Side-chain replacements in a nanobody designed against a DUF2922 protein

The target was a DUF2922 domain-containing protein from Clostridiaceae.

Target sequence: MADKSLLMTFVNTEGKKVGLRIDNIKENLTEAEISQAMDLILAKNIFNSSGGELKIKDSAQIVEKNVSKFDMRQL

Starting nanobody, numbered sequentially along the chain: QVQLVESGGGLVQAGGSLRLSCAASGSISKFGFAGWYRQAPGKQRELVAAIPGVTLTIYADSVKGRFTLSRDNAKNTVYLQMNSLKPEDTAVYYCNVFDGLDYWGQGTQVTVSS

Computed backbone of the complex, before any changes:
């Protein structure tokens, strides 16, 4: 079965990379939709921590897991 | 000017369910960000769940798998379905939408008794 996750990476005010992962994303997620979501996350400052505010969109990755099952009872 | 009206809060026993509703006075489809925050007495307000854009939903780790956020653009309403409630979920829950300006509801009390 395919599972898709989105990993969004930001840079905080200390220059450190901060990742946010979202599981079970929809099949037709576009680059523009990802960029808009990251902009909203920055504007809302959801991940403001002791490392400072998130300031810069760095990157985003869609990670897909595929599983192939083999029935070994008959070998 | 957007007004948000929350409903659905109340007293519930642990393990129970509640559904919070947030009705907007205008079209909610215009807001790129919609979500729920909560604040318990003596604690900081924290994010519970949000839709930052159209297709993504973010949950706090403490509610993942138990709470479901959705929005109904035809009804101009944002919903928070809360299942398997725990006493630590007790808080005032605030609806929030954002389009460059924040809009907040007045809050609805959720109390989970053990």
């Amino acid at each position: 079965m395919a599972d898709k996750s989105l990993l969004m990476t930001f840079v905080n005010t200390e220059g450190k990379k901060v990742g946010l992962r979202i599981d079970n994303i929809k099949e037709n997620l576009t680059e523009a939709e990802i960029s808009q979501a990251m902009d909203l996350i920055l504007a809302k400052n959801i991940f403001n921590s002791s490392g400072g505010e998130l300031k810069i969109k760095d990157s985003a990755q869609i990670v897909e897991k595929n599983v192939s099952k083999f029935d070994m009872r008959q070998l | 000017q957007v007004q948000l009206v929350e409903s659905g809060g109340g007293l519930v026993q642990a393990g129970g369910s509640l559904r919070l509703s947030c009705a907007a006075s205008g079209s909610i489809s215009k807001f790129g960000f919609a979500g729920w925050y909560r604040q318990a007495p003596g604690k900081q307000r924290e994010l519970v769940a949000a839709i930052p854009g159209v297709t993504l939903t973010i949950y706090a780790d403490s509610v993942k798998g138990r709470f479901t956020l959705s929005r109904d653009n035809a009804k101009n309403t944002v919903y928070l379905q809360m299942n398997s409630l725990k006493p630590e979920d007790t808080a005032v829950y605030y609806c929030n939408v954002f389009d460059g300006l924040d809009y907040w509801g007045q809050g609805t009390q959720v109390t989970v008794s053990s």

Binding was never measured, and all structures and outcomes described here are computed predictions.

The first mutant combined F98I and D102L in the binder's CDR3 loop. Phe98 had rested against the target's Leu40, Ala43 and Lys44, and Asp102 had formed a salt bridge with that lysine. Predicted affinity decreased sharply, so the starting nanobody remained the working design. The mutant could not be placed reliably on the target, perhaps because it gave up an aromatic ring and a complementary charge at the same site.

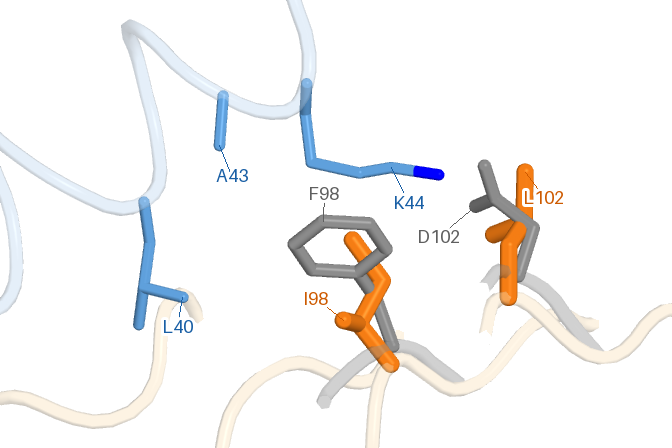
F98I and D102L overlaid on the earlier pose, with old side chains in gray, new ones in orange and target Leu40, Ala43 and Lys44 in blue. Throughout, dashed lines are the polar contacts of just the one model drawn; the text counts only contacts that most of the models share.

T55K, I58Y and F98Q came next. In CDR2, Thr55 had touched target Lys26 and Ile58 had met target Ile22 and Ile41, while Phe98 lay on the helix bearing target Leu40. Predicted affinity decreased, and the mutant was dropped. No dependable binding mode emerged, although repulsion between the new lysine and target Lys26 was one possible contributor.

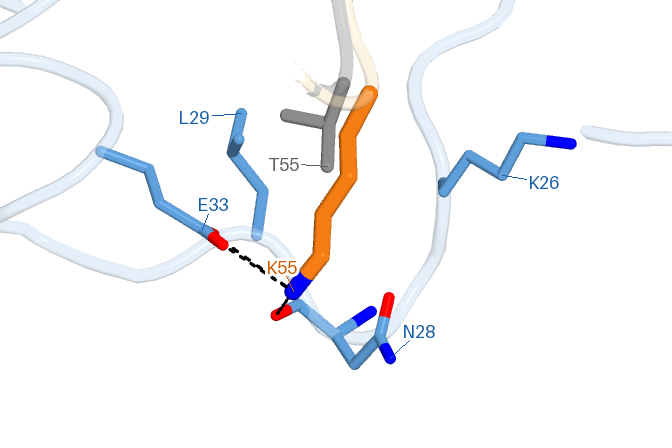
T55K with target Lys26, Asn28, Leu29 and Glu33.

Another mutant paired K30D with T57I. The binder's Lys30 had made no lasting contact, and its Thr57 had only grazed target Ile22. Predicted affinity was essentially unchanged, and neither replacement was kept. Asp30 and Ile57 were as uninvolved as their predecessors, which probably explained the tolerance.

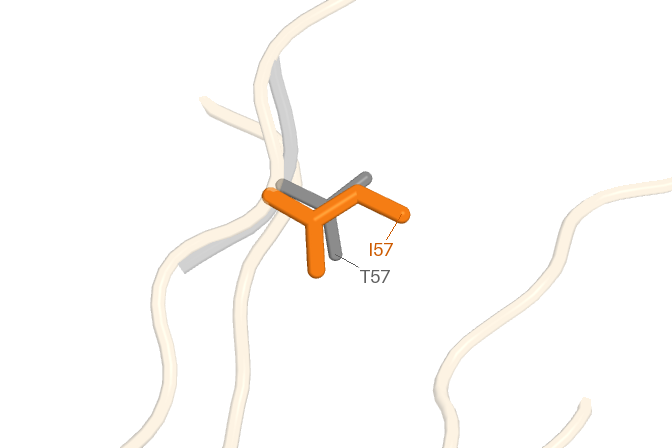
T57I, with no target residue near enough to be drawn.

F33E, P52S and G53T were made together. Phe33 in CDR1 had contacted target Leu40, Lys44 and Ile46, Pro52 had sat against target Ala37 and Ile41, and Gly53 had brushed target Leu40. A large decrease in predicted affinity ruled the mutant out. Its position on the target was uncertain, but polar side chains were plausibly poor partners for this mostly hydrophobic surface.

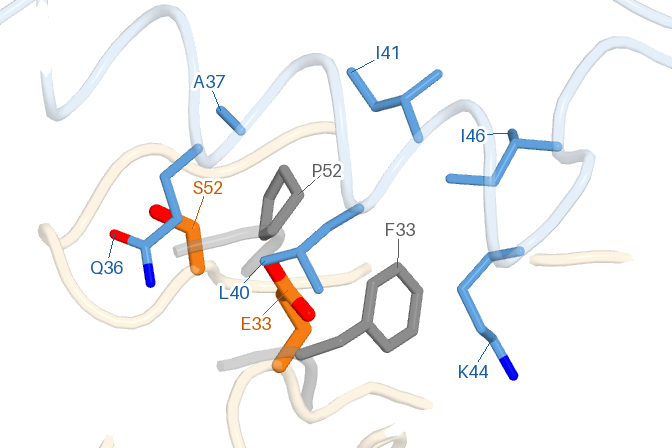
F33E and P52S overlaid on the earlier pose, near target Ala37, Leu40, Ile41, Lys44 and Ile46.

T57E and I58N changed neighboring binder residues, of which Thr57 had skimmed target Ile22 and Ile58 had packed against target Ile22 and Ile41. Predicted affinity again decreased steeply, and the working design stood. There was no trustworthy complex to inspect. An amide facing isoleucines may have been costly, since it would shed water without gaining hydrogen bonds, though the glutamate could also have contributed.

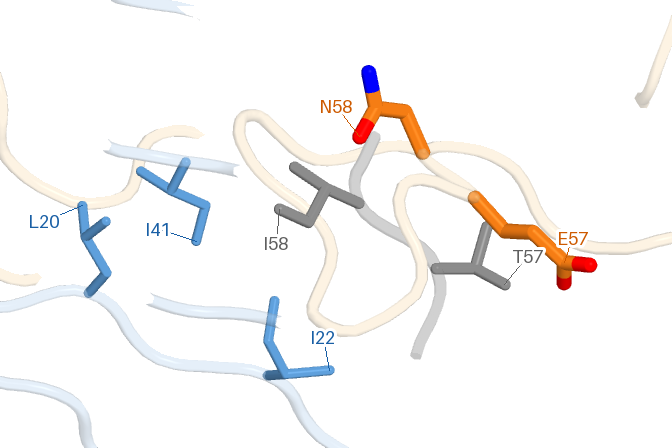
I58N and T57E with target Leu20, Ile22 and Ile41.

The next mutant carried N96Y and F98Y. The binder's Asn96 had hydrogen-bonded to target Lys44, and its Phe98 had covered target Leu40, Ala43 and Lys44. The pair decreased predicted affinity and was set aside. No clear binding geometry was found. Exchanging the small amide for a bulky ring might have disturbed the bond to the lysine, but the two effects could not be separated.

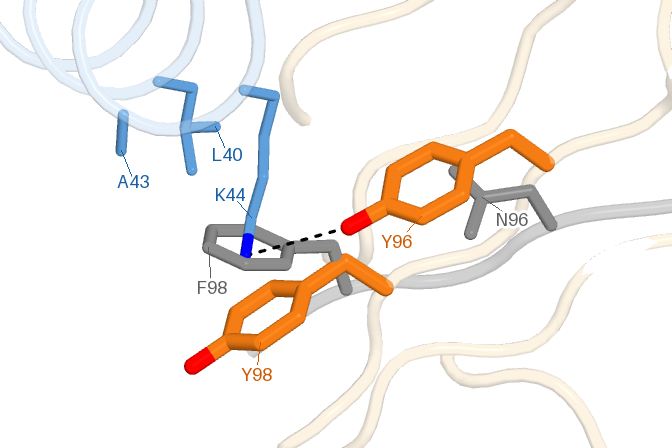
F98Y and N96Y with target Leu40, Ala43 and Lys44.

P52L was tested alone, at the proline that lay against target Ala37 and Ile41. Predicted affinity increased, and this mutant became the working design. Leu52 retained those contacts and also reached target Leu40, although the binder's Ile58 lost touch with target Ile41. The longer aliphatic side chain probably fitted the hydrophobic face of the helix more fully than proline had.

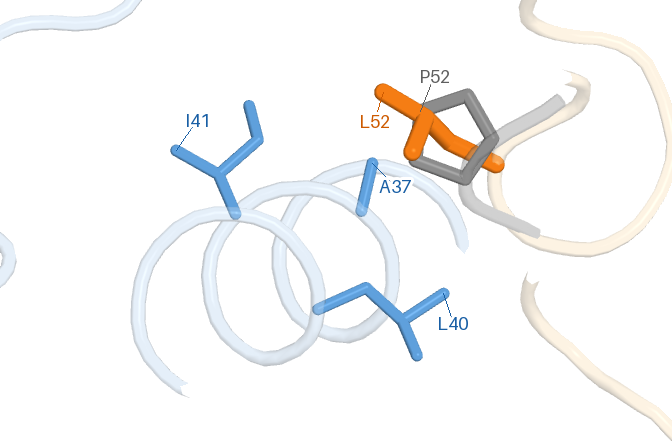
P52L with target Ala37, Leu40 and Ile41.

On that background, F33D and T55D replaced a phenylalanine touching target Lys44 and Ile46 and a threonine touching target Lys26. The result was a large decrease in predicted affinity, and both were discarded. The mutant had no well-defined placement. Although each aspartate was introduced near a target lysine, any attraction apparently failed to make up for the lost packing.

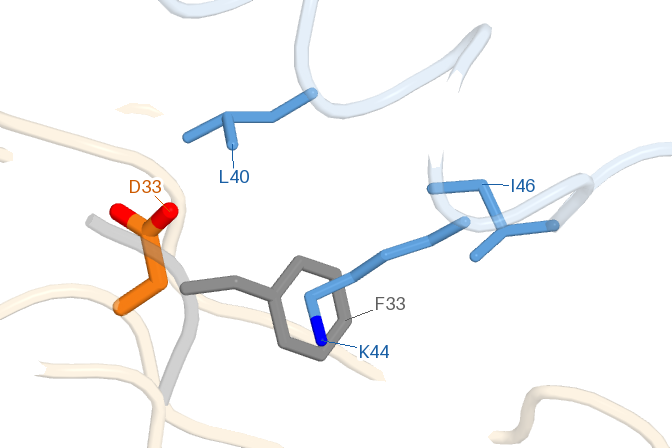
F33D with target Leu40, Lys44 and Ile46.

G32N was then combined with F98L. The binder's Gly32 had lain at the fringe of target Gln36 and Leu40, while its Phe98 spanned target Leu40, Ala43 and Lys44. Predicted affinity decreased, leaving the working design as it was. Asn32 stayed marginal, and Leu98 held on to Lys44 alone. This suggested that leucine was too small to cover the surface that the ring had occupied.

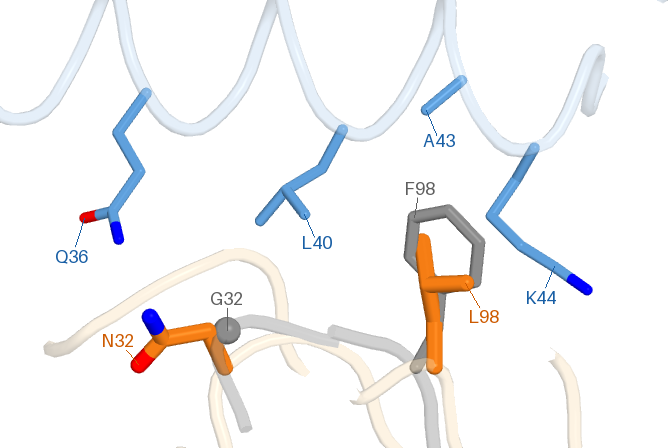
F98L and G32N with target Gln36, Leu40, Ala43 and Lys44.

T57I and F98Y, previously tried with other partners, now appeared together. Thr57 had scarcely met target Ile22, and Phe98 still lay across target Leu40, Ala43 and Lys44. Predicted affinity increased, and both joined Leu52 in the working design. Each new residue kept its predecessor's contacts, and the binder's Phe33 regained target Leu40. Tyrosine preserved the aromatic packing, but the contacts did not clearly explain the gain, and neither replacement had been tested alone.

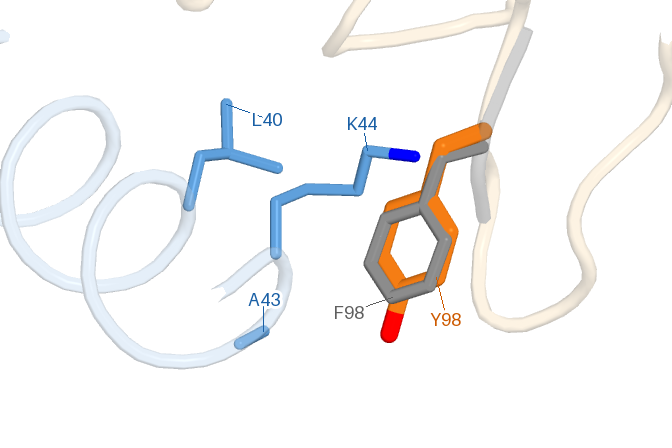
F98Y with target Leu40, Ala43 and Lys44.

A triple mutant introduced G32L, L52Y and L56E. Gly32 had lightly touched target Gln36 and Leu40, Leu52 had met target Ala37, Leu40 and Ile41, and Leu56 had nestled among target Leu6, Ile22, Ile25 and Leu29. Predicted affinity decreased greatly, and none was retained. With no reliable complex, the cause remained an inference: glutamate would put a charge in a hydrophobic cluster, and tyrosine might crowd the helix.

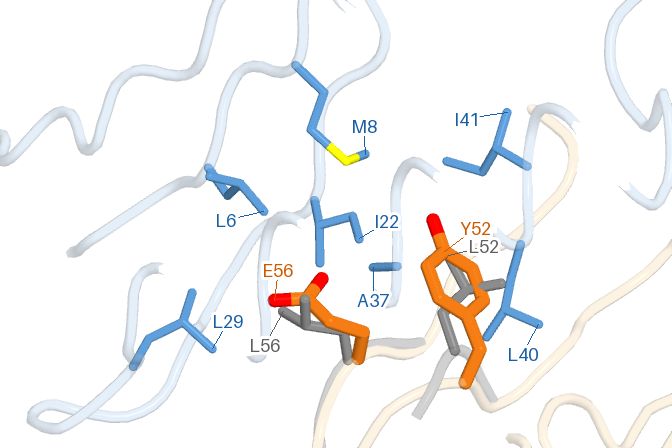
L52Y and L56E overlaid on the earlier pose, near target Leu6, Ile22, Leu29, Ala37, Leu40 and Ile41.

G53M, N96Q and Y98I followed. Gly53 had bordered target Gln36 and Leu40, Asn96 had supplied the hydrogen bond to target Lys44, and Tyr98 had covered target Leu40, Ala43 and Lys44. This set was rejected after a large decrease in predicted affinity. Its binding mode was unresolved, but the result agreed with the earlier mutants that lacked a ring at binder position 98.

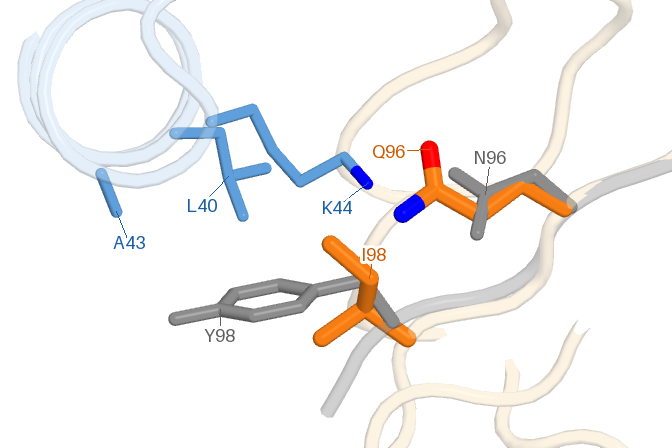
Y98I and N96Q overlaid on the earlier pose, near target Leu40, Ala43 and Lys44.

G53L and T55L placed leucines where glycine had grazed target Gln36 and Leu40 and threonine had touched target Lys26. Predicted affinity decreased, so the pair was not adopted. Leu53 lay along target Glu33, Gln36, Ala37 and Leu40, Leu55 stayed on target Lys26, and Ile58 recovered target Ile41. However, the binder's Phe33 and Leu52 lost target Leu40, and its Leu56 lost target Ile25. The new packing may not have repaid those losses in this combination.

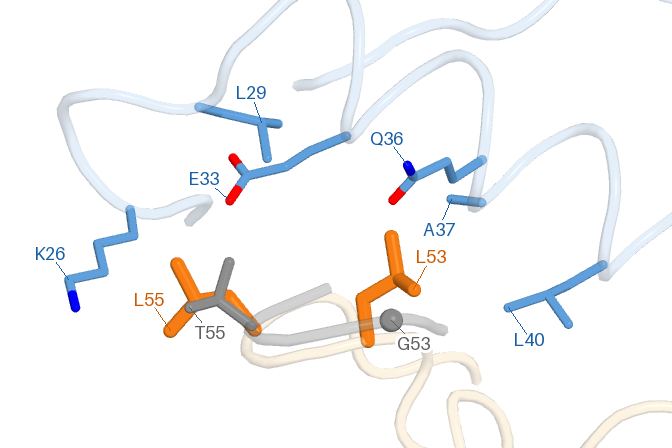
G53L and T55L with target Lys26, Glu33, Gln36, Ala37 and Leu40.

In the mutant carrying T55E, I57V and Y98D, the old residues were a threonine on target Lys26, an isoleucine just reaching target Ile22, and the tyrosine on target Leu40, Ala43 and Lys44. Predicted affinity decreased sharply, and the working design was kept. Glu55 and Val57 made much the same contacts as before. Asp98 formed a salt bridge with target Lys44 but left Leu40 and Ala43, while Phe33 lost target Leu40 and Leu56 lost target Ile25. An extra ion pair seemed a poor substitute for aromatic packing.

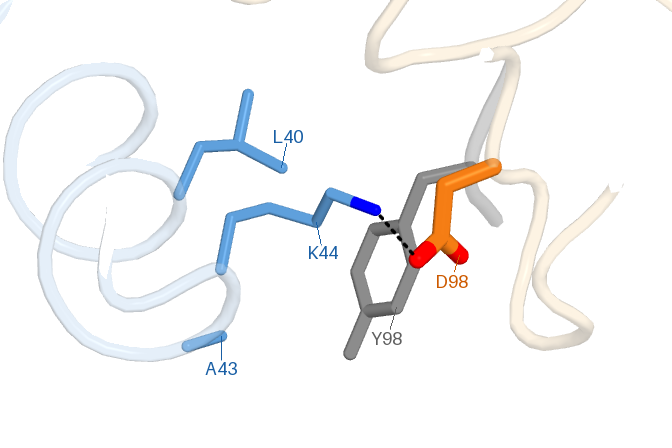
Y98D with target Leu40, Ala43 and Lys44.

The single replacement I58M altered a binder residue that by now only brushed target Ile46. Predicted affinity held about level, and isoleucine stayed. Met58 did pack against target Ile22 and Phe47, but the cost of ordering its flexible side chain may have offset the benefit.

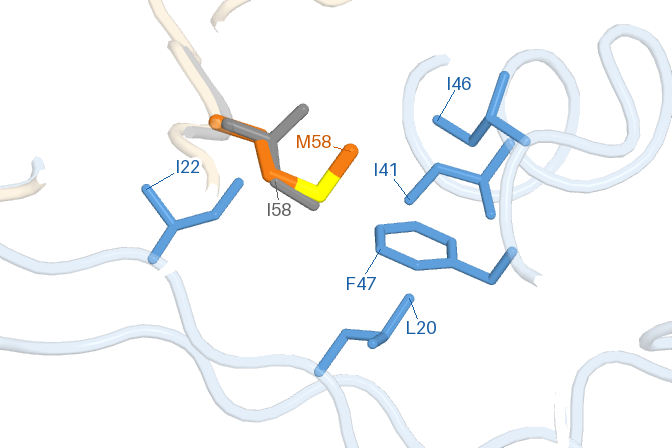
I58M with target Leu20, Ile22, Ile41, Ile46 and Phe47.

G53L, V54G and I58L all changed binder residues with only glancing contacts: Gly53 to target Gln36 and Leu40, Val54 to target Glu33, and Ile58 to target Ile46. Predicted affinity increased, and all three entered the working design. Leu53 covered target Glu33, Gln36, Ala37 and Leu40, Gly54 made no persistent contact, and Leu58 settled among target Ile22, Ile41, Ile46 and Phe47. The binder's framework residue Tyr37 gained target Lys44, while its Phe33 lost target Leu40 and its Leu52 lost target Ala37 and Leu40. Broader hydrophobic coverage probably outweighed the losses. Because G53L had also appeared in a rejected mutant, the gain could be assigned only to the combination.

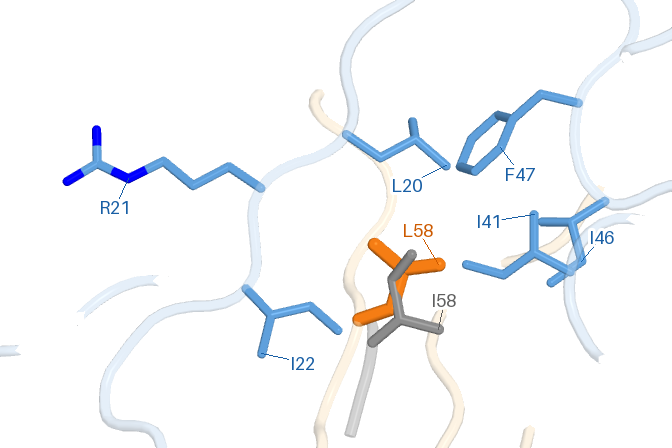
I58L with target Ile22, Ile41, Ile46 and Phe47.

L53W enlarged the leucine lying along target Glu33, Gln36, Ala37 and Leu40. The replacement decreased predicted affinity and was not kept. Trp53 hydrogen-bonded to the backbone of target Gln36 and packed against Gln36 and Leu40, but no longer against Glu33 or Ala37. The binder's Phe33 and Leu52 recovered target Leu40, whereas its Leu58 lost target Phe47. The rigid indole presumably followed the helix less closely than leucine did.

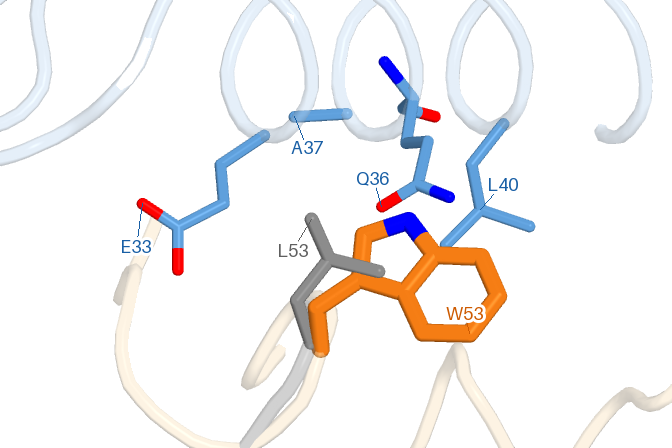
L53W with target Glu33, Gln36, Ala37 and Leu40.

L101I changed a CDR3 residue that had no sustained contact with the target. There was no appreciable change in predicted affinity, and leucine was retained. Ile101 likewise stayed clear of the interface, the likely reason that this conservative exchange mattered little.

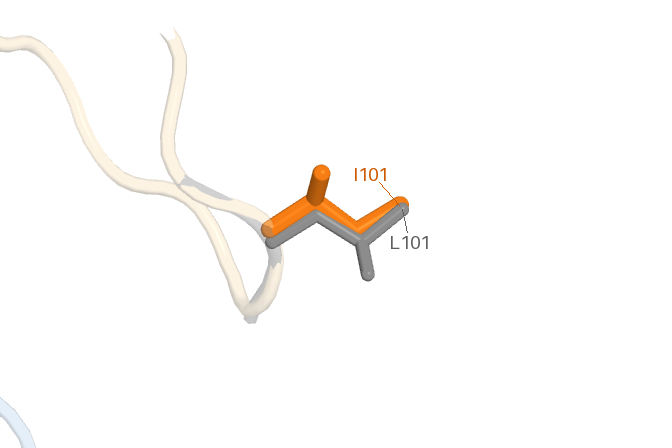
L101I, with no target residue close enough to show.

G32S, T55P and D102K were introduced together. Gly32 had skimmed target Leu40, Thr55 now only grazed target Lys26, and Asp102 still formed its salt bridge with target Lys44. Predicted affinity decreased greatly, and the mutant was discarded. The nanobody sat differently on the target, with Ser32 against target Glu33, Pro55 against target Ile22 and Asn24, and Lys102 without a stable partner. Charge reversal beside target Lys44 was a plausible cause, although proline could also have reshaped CDR2.

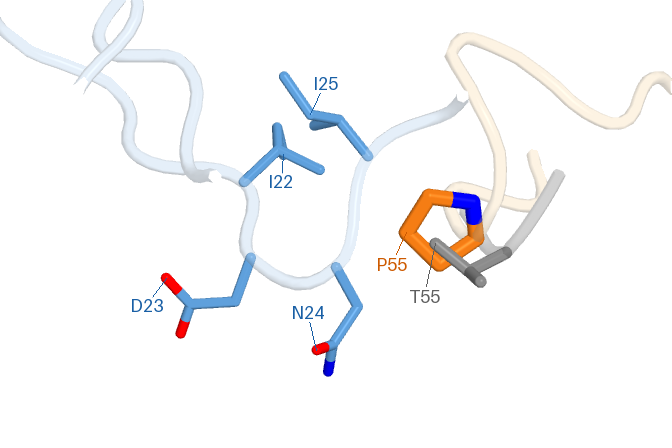
T55P with the old binder overlaid on the new pose, near target Ile22, Asp23, Asn24 and Ile25.

The best design overall therefore carried P52L, G53L, V54G, T57I, I58L and F98Y. Its predicted affinity was far higher than that of the starting nanobody, and its interface was modelled with moderate confidence.

Final sequence: QVQLVESGGGLVQAGGSLRLSCAASGSISKFGFAGWYRQAPGKQRELVAAILLGTLILYADSVKGRFTLSRDNAKNTVYLQMNSLKPEDTAVYYCNVYDGLDYWGQGTQVTVSS

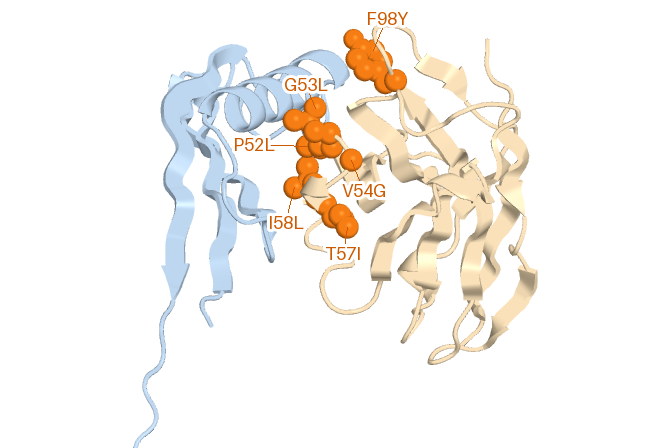
The whole final complex, with the target in pale blue, the binder in pale orange and side chains that differ from the start as orange spheres.

Against this target, the predictions favored a CDR2 rich in medium-sized aliphatic side chains. The binder's Leu52 and Leu53 covered the target helix between Glu33 and Ile41, its Leu56 met target Ile22, Ile25 and Leu29, and its Leu58 reached target Ile22, Ile41, Ile46 and Phe47. They also favored surrounding target Lys44 with aromatic rings at binder positions 33 and 98, a hydrogen bond from Asn96 and a negative charge from Asp102. The framework added Tyr37 against that lysine and Leu47 against target Ile46. Binder positions 30 and 101 lay outside the interface and tolerated the replacements tried.

The predictions disfavored mutants that removed either ring, replaced Asn96 or Asp102, put polar side chains at binder positions 52, 56 or 58, or enlarged Leu53 to tryptophan. Most of these warnings came from combined replacements and were less certain for any one position. In general, the predictions favored keeping close hydrophobic packing over trading it for an additional hydrogen bond or salt bridge.